# Mutating a minibinder against a Streptomyces tetracycline repressor-like domain

Target sequence: MARHEADRVIHDQQELSSLTSWAAWYQWRDKVVDRYRAQGTDCPLHAALSQLGTASDAASTVAGELLDQWQQQLAAGIRRMRDGDEIAHALDADREAAALLAGIQGGVLILLTTDRIAHLEAALDLGIAHLRAPGRRDR

Starting binder sequence: QSLEEIYDEIIEILEDAEERLEEDADDDDDDEVEERLFPFSFYAPIFRFLSRKLLEIGGEETKKGLKILKKAAKKMFAQ

Modelled complex:
Amino acid sequence: MARHEADRVIHDQQELSSLTSWAAWYQWRDKVVDRYRAQGTDCPLHAALSQLGTASDAASTVAGELLDQWQQQLAAGIRRMRDGDEIAHALDADREAAALLAGIQGGVLILLTTDRIAHLEAALDLGIAHLRAPGRRDR
Amino acid sequence: QSLEEIYDEIIEILEDAEERLEEDADDDDDDEVEERLFPFSFYAPIFRFLSRKLLEIGGEETKKGLKILKKAAKKMFAQ
């Protein structure tokens, strides 16, 4: 019961369930960039996630569950676009979400290390462009 | 110190931070309130999620994880 409620809170706060148009994807992209730009280079949460990953198997599993939840939310957004014929049906939503998540996390790491946001922006912009890529028969 | 006591301390840090942010926003318009709450509204659910999951697993190794989260929550919100 409490686990289910906590999972729902994460899902609602990310607003990923409303990714049903490209305008919504670009609005989400802007929110992600603005969130991390406003945070700056000191993020105690990012440091804590790194420490959890090396603290124990249990702690590493919990940190992984957070990342899995974010990936699942991205994959759901990709599936909604695919259901609306905006993304090619041949694309593997889980694999595409994994790539997008990895790019976002790498861009955040670079931002926190160097105060440069461009890698995060590139990961988001090229990730969305890849999902939109023209030339497929089913759109 | 029990797992639940550490968990409760994390939740208290988050609740105290939320209360302070709401007090600061009482005289502000809606746009200033949203901007003032923004980092908290994103990060607090993440701390709640991680802390709850560790508490549910239990065990000595999860106590260390909860202490890591408490320290981070203090750094992020207790000032």

The target was a Tetracyclin repressor-like C-terminal domain-containing protein from Streptomyces, and the binder was a helical minibinder of 79 residues. The site was mostly helical. The binder's second helix laid I46, F47, F49, L50 and L54 across a nonpolar surface that included target L45, L49, V62, L66 and W70, with charged residues such as target D7, R35 and E65 around it. The third helix ran along target P44, A48, L52 and A55.

All structures here were computed, and every change in binding is a model's prediction, not a measurement. Each variant was built on the baseline, the best design up to that point, and compared with it.

## L50T, K53Y, L69G and M76F

Binder L50 originally rested against target L49, V62 and L66, while K53 formed a salt bridge with target D7. Binder L69 and M76 touched target L52 and P44, respectively. Mutating all four brought a large predicted loss. The variant had no reliable docked position. Shrinking two leucines may have weakened the nonpolar packing, but no single mutation could be blamed.

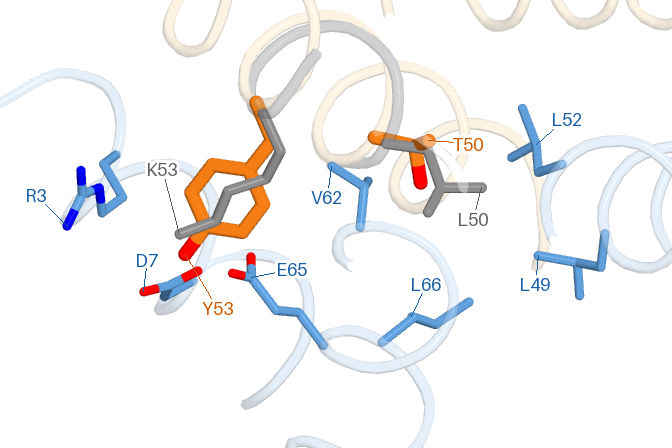
L50T and K53Y overlaid on the earlier pose near target D7, L49, V62 and L66, with old side chains gray, new ones orange and target residues blue. Here and below, any dashes link polar atoms that lie close in one sampled model; the text counts only contacts that most of the models share.

## F42Y, I46H, K53M and L54S

In the baseline, binder F42 lay against target R35, I46 against target L45, L66 and W70, and L54 against target A59 and V62. Binder K53 paired with target D7. The predicted loss was large, and the model could not place the binder with confidence. Putting polar groups at two hydrophobic contacts while removing a charge pair plausibly contributed.

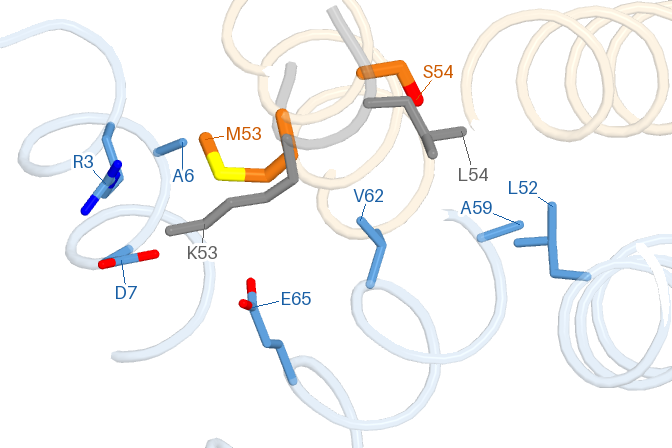
K53M and L54S overlaid on the earlier pose near target D7, A59 and V62.

## M76Q

Binder M76, near the end of the third helix, touched target P44. Glutamine gave a predicted gain and became part of the baseline. It still leaned on P44, so the contacts did not explain the improvement. An amide of similar length may suit an edge close to the polar target Q39.

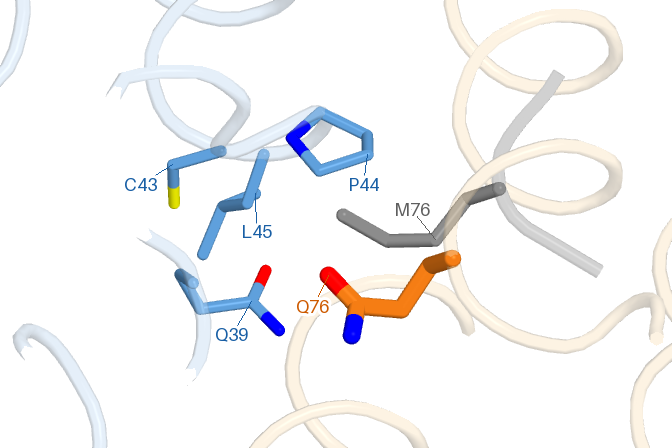
M76Q beside target Q39, P44 and L45.

## Q76S

The binder's new Q76, resting on target P44, was next shortened to serine. A predicted loss followed, so glutamine stayed. Serine only grazed P44, and the salt bridge from binder K53 to target D7 also disappeared. Polarity alone seemed insufficient here: the side chain probably needed reach as well.

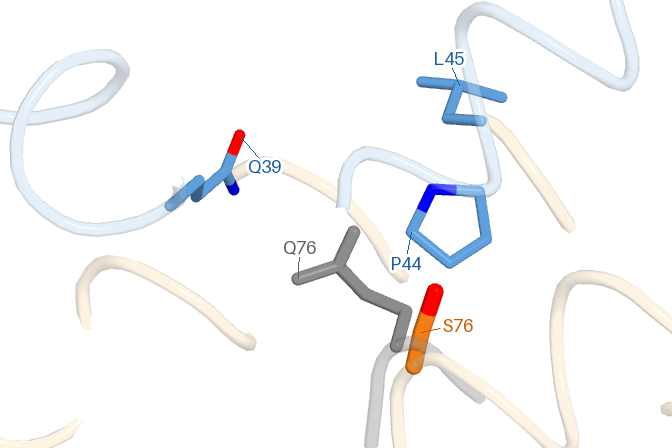
Q76S beside target Q39, P44 and L45.

## P45A

Binder P45 sat in the second helix against target V9. Alanine left predicted binding essentially unchanged and was not adopted. It touched target V9 and I10, and binder Q76 gained hydrogen bonds to target Q39 and the L45 backbone. However, salt bridges from binder K53 and E56 to target D7 and R3 were lost, so the changes may have cancelled.

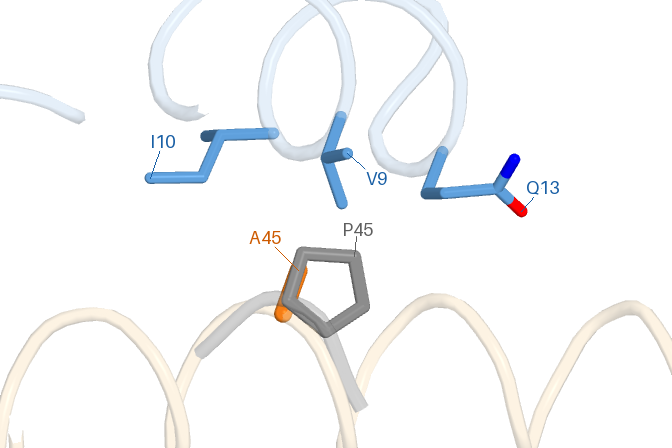
P45A near target V9, I10 and Q13.

## K53Y

Binder K53 paired with target D7 and lay on V62, though it was also near the like-charged target R3. Tyrosine alone produced a predicted loss. Its ring touched target A2, V62 and E65, but could not form a salt bridge, and binder F49 lost contact with target I10 and Q69. With target D7 and E65 nearby, a positive charge was probably worth more than aromatic packing.

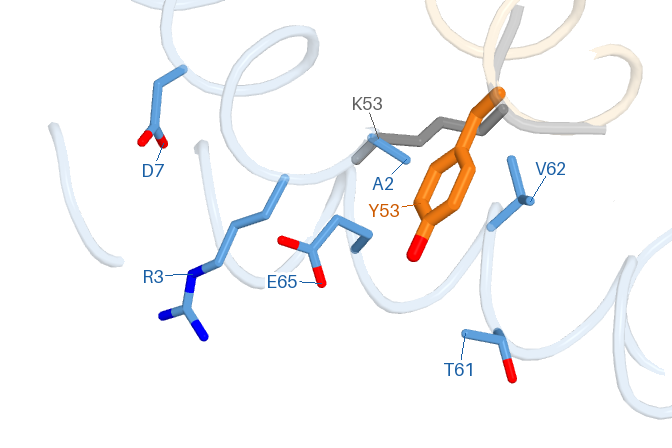
K53Y among target R3, D7, V62 and E65.

## E61Y

Binder E61, in the third helix, met S56 in a target loop. Replacing it with tyrosine caused a large predicted loss. No trustworthy pose emerged, leaving the cause uncertain. A bulky ring may have been hard to accommodate against the loop.

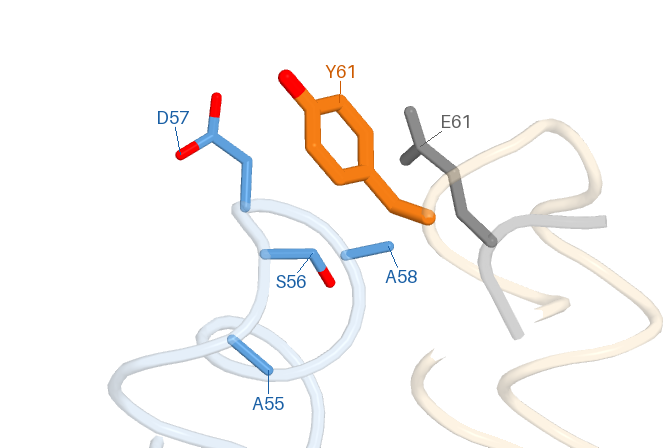
E61Y near target A55, S56, D57 and A58.

## F49H, A72R, K75R and Q76L

Binder F49 spanned target D7, I10, E65, L66 and Q69. Binder A72, K75 and Q76 clustered around target P44, with K75 also forming a salt bridge to target D42. Together, the mutations led to a large predicted loss. The binding arrangement became uncertain. A smaller, more polar ring at 49 or crowding from arginine at 72 could have contributed, but these effects were not separated.

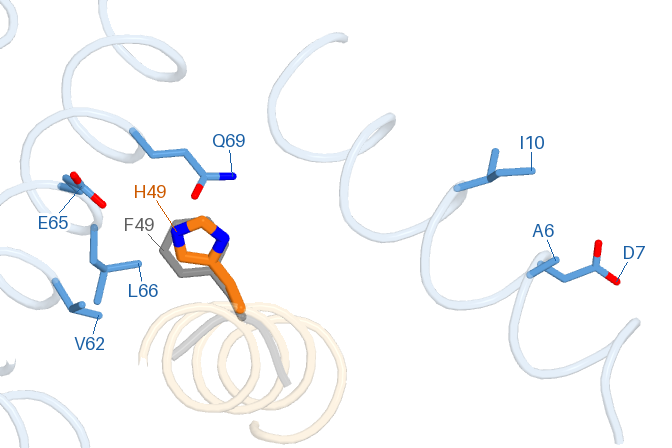
F49H near target I10, E65, L66 and Q69.

## R48A, K53I, L54I and E61Q

Binder R48 had no consistent target contact. Binder K53 paired with target D7, L54 touched target A59 and V62, and E61 met target S56. This variant showed a large predicted loss. Without a dependable pose, the explanation remained tentative: isoleucine removed the charge at 53, and its branching near the backbone suits a helix less well than leucine does.

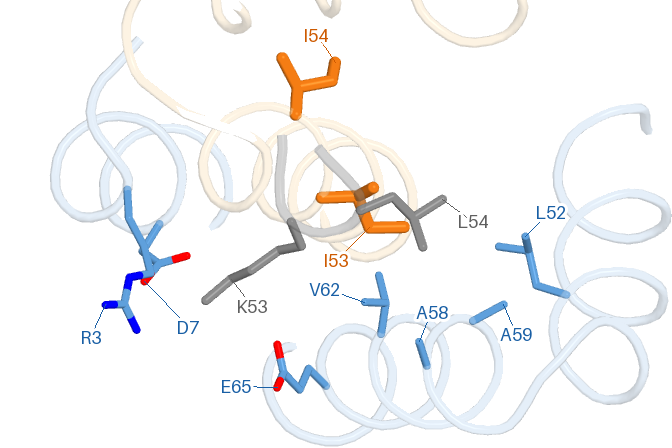
K53I and L54I overlaid on the earlier pose near target D7, A59 and V62.

## E35R, F42Y and K53R

Binder E35 made no steady contact, F42 rested on target R35, and K53 bridged to target D7. The combination yielded a predicted gain, and all three mutations entered the baseline. Binder R35 still had no regular partner, and Y42 kept the contact with target R35. Binder R53 stayed on target V62 but now paired with target E65. That pairing may have helped, although it was not tested alone and some contacts were lost, including binder I46 with target W70.

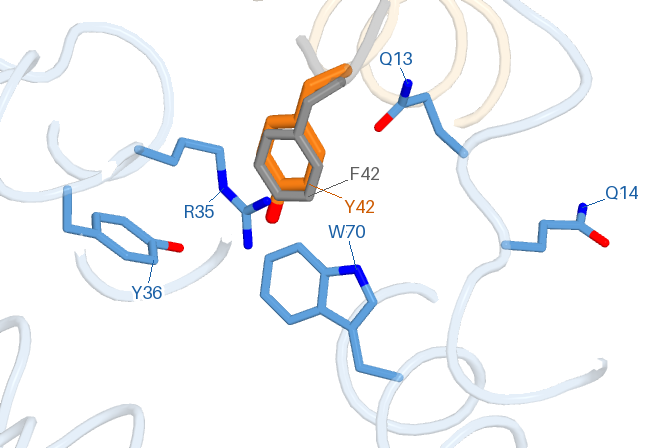
F42Y near target Q13, R35, Y36 and W70.

## E19K

Binder E19 lay in the first helix, with no lasting target contact. Reversing its charge made no appreciable difference to predicted binding, and the baseline was retained. Lysine found no partner either, as expected for a position away from the interface.

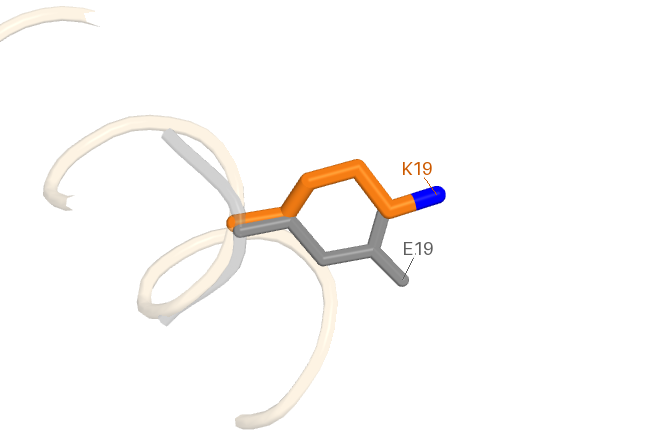
E19K with the old binder overlaid on the new pose and no target residue close enough to draw.

## S41I, L50M and L69K

Binder S41 only brushed target V9 and Q13, whereas L50 lay against target V62 and L66, and L69 against target L52. The result was a large predicted loss. The model found no convincing placement. A charged lysine facing a leucine was one plausible cause, though the other mutations could also have mattered.

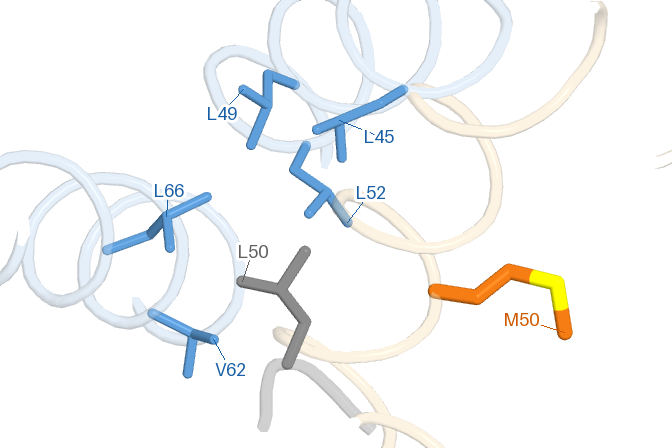
L50M overlaid on the earlier pose near target L49, V62 and L66.

## L69Y

Binder L69, which touched target L52, was now changed by itself to tyrosine. The predicted loss was large. Tyrosine reached both target A48 and L52, while the backbone hydrogen bond between binder E61 and target S56 disappeared. The larger ring may have displaced the third helix, a reminder that touching more of the target need not improve the fit.

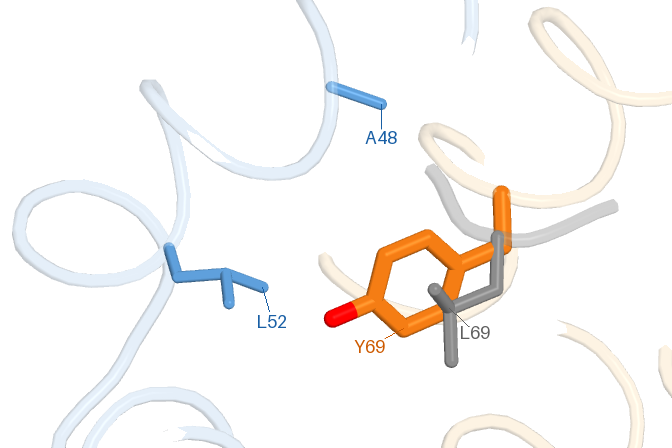
L69Y beside target A48 and L52.

## Y43I, R53K and I68F

Binder Y43 covered target Q39, C43 and L45, R53 paired with target E65, and I68 nestled against target A48, Q51 and L52. These mutations incurred a large predicted loss. Lysine preserved the salt bridge, but I43 retained only target L45 and F68 only target Q51. Poorer packing at those two positions was the likelier explanation, though neither was isolated.

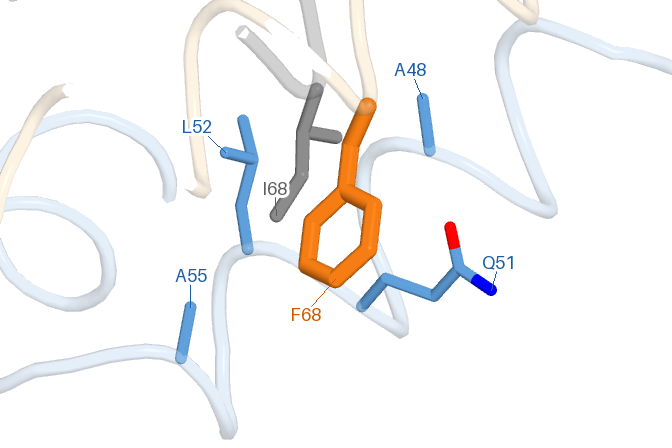
I68F near target A48, Q51, L52 and A55.

## A72L

Binder A72 presented its methyl group to target P44. Enlarging it to leucine came with a predicted loss. The new side chain touched target A47 and A48 instead. Neighboring contacts shifted too: binder F47 exchanged target L45 for P44, and I68 lost target A48. This suggested that a small residue let the helix sit closer.

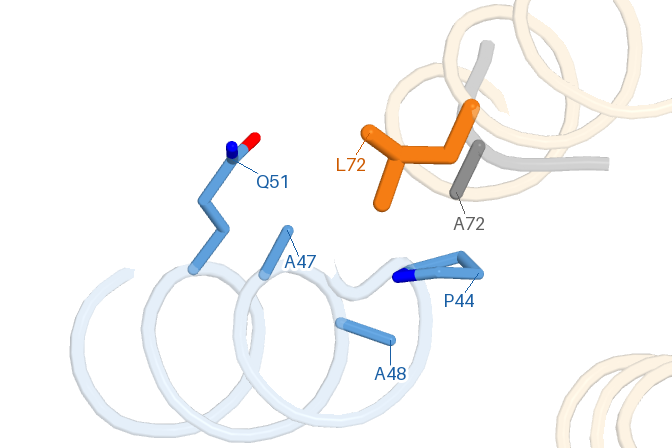
A72L near target P44, A47 and A48.

## Q1P, P39L, Y43F and F49W

Binder Q1 and P39 had no stable target contacts. Binder Y43 lay on target Q39, C43 and L45, and F49 on target E65, L66 and Q69. A predicted gain made this variant the baseline, with all four mutations kept.

Binder P1 remained out of contact, but L39 now packed against target R35, A38 and Q39. Binder F43 preserved the tyrosine's packing, and W49 extended to target I10. Hydrogen bonds also appeared between binder R35 and the target A38 backbone, and between the binder Y42 backbone and target Q13, although binder L69 left target L52. Broader coverage by the second helix probably helped, but the credit belonged to the set.

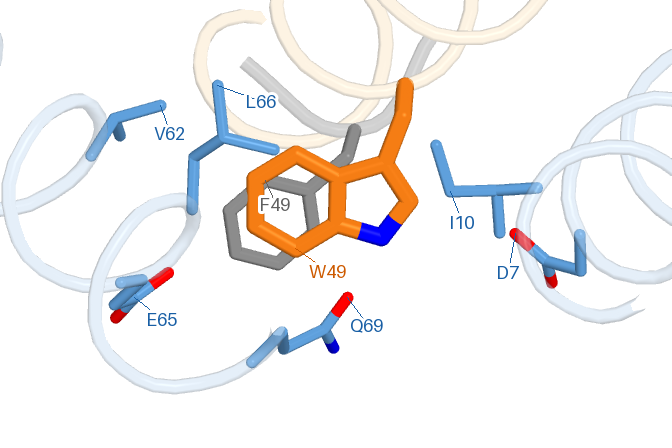
F49W near target I10, E65, L66 and Q69.

## Y42F

Binder Y42 touched target Q13 and R35, and its backbone hydrogen-bonded to Q13. Removing the hydroxyl brought neither a predicted gain nor a loss, so tyrosine remained. Phenylalanine kept the backbone bond and the R35 contact while giving up the packing on Q13. The hydroxyl therefore seemed dispensable.

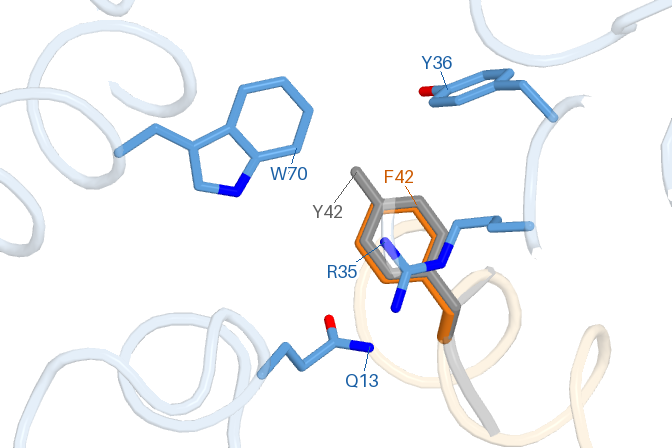
Y42F near target Q13, R35 and W70.

## Y42M

The same binder tyrosine, lying against target Q13 and R35, was changed to methionine. This was a predicted loss. Methionine touched both residues, but the backbone hydrogen bond vanished, as did the contacts of binder L39 with target R35 and binder W49 with target I10. A rigid aromatic ring may have positioned this stretch better than a flexible chain.

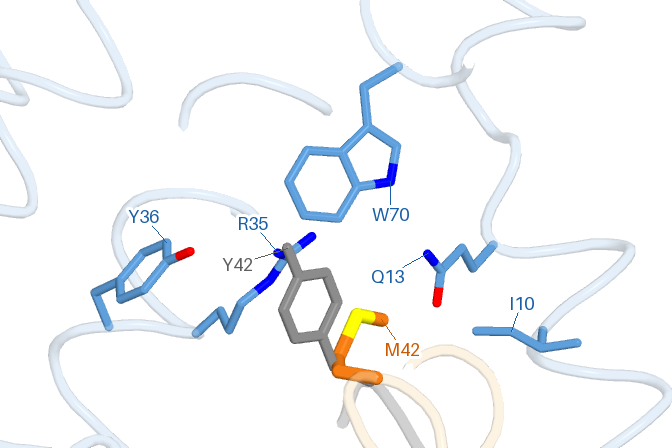
Y42M near target I10, Q13 and R35.

## The best design and what the target favors

The best design carried Q1P, E35R, P39L, F42Y, Y43F, F49W, K53R and M76Q. It showed a large predicted gain over the start, with a confidently modelled interface.

Final binder sequence: PSLEEIYDEIIEILEDAEERLEEDADDDDDDEVERRLFLFSYFAPIFRWLSRRLLEIGGEETKKGLKILKKAAKKQFAQ

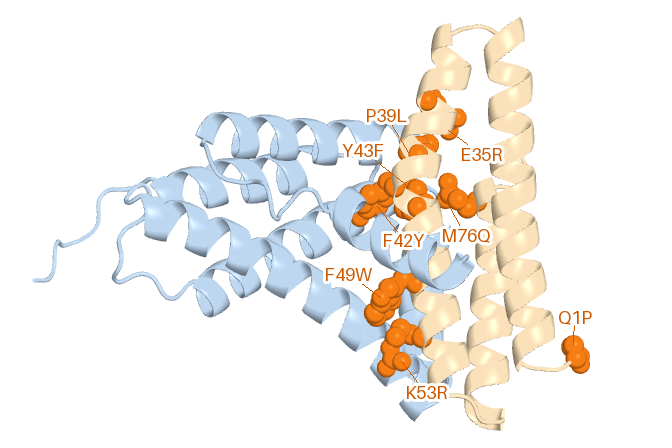
The final complex, with the target pale blue, the binder pale orange and side chains that differ from the start as orange spheres.

The predictions favored a hydrophobic face on the binder's second helix. Binder I46, F47, L50 and L54 covered the patch formed by target L45, A59, V62, L66 and W70. Large aromatics at binder 43 and 49 and leucine at 39 extended that face, although the evidence for these positions came from combined mutations. Binder 42 favored an aromatic ring against target R35, with or without a hydroxyl.

At the edges, the predictions favored a positive side chain at binder 53, within reach of target D7 or E65, and glutamine at 76, beside target P44 and Q39. Binder K75 supplied a salt bridge to target D42. Along the third helix, the favored design kept aliphatic residues at 68 and 69 and a small alanine at 72.

The predictions argued against tyrosine at binder 53, 61 or 69, leucine at 72, methionine at 42 and serine at 76. More tentatively, they also disfavored polar substitutions in the hydrophobic face.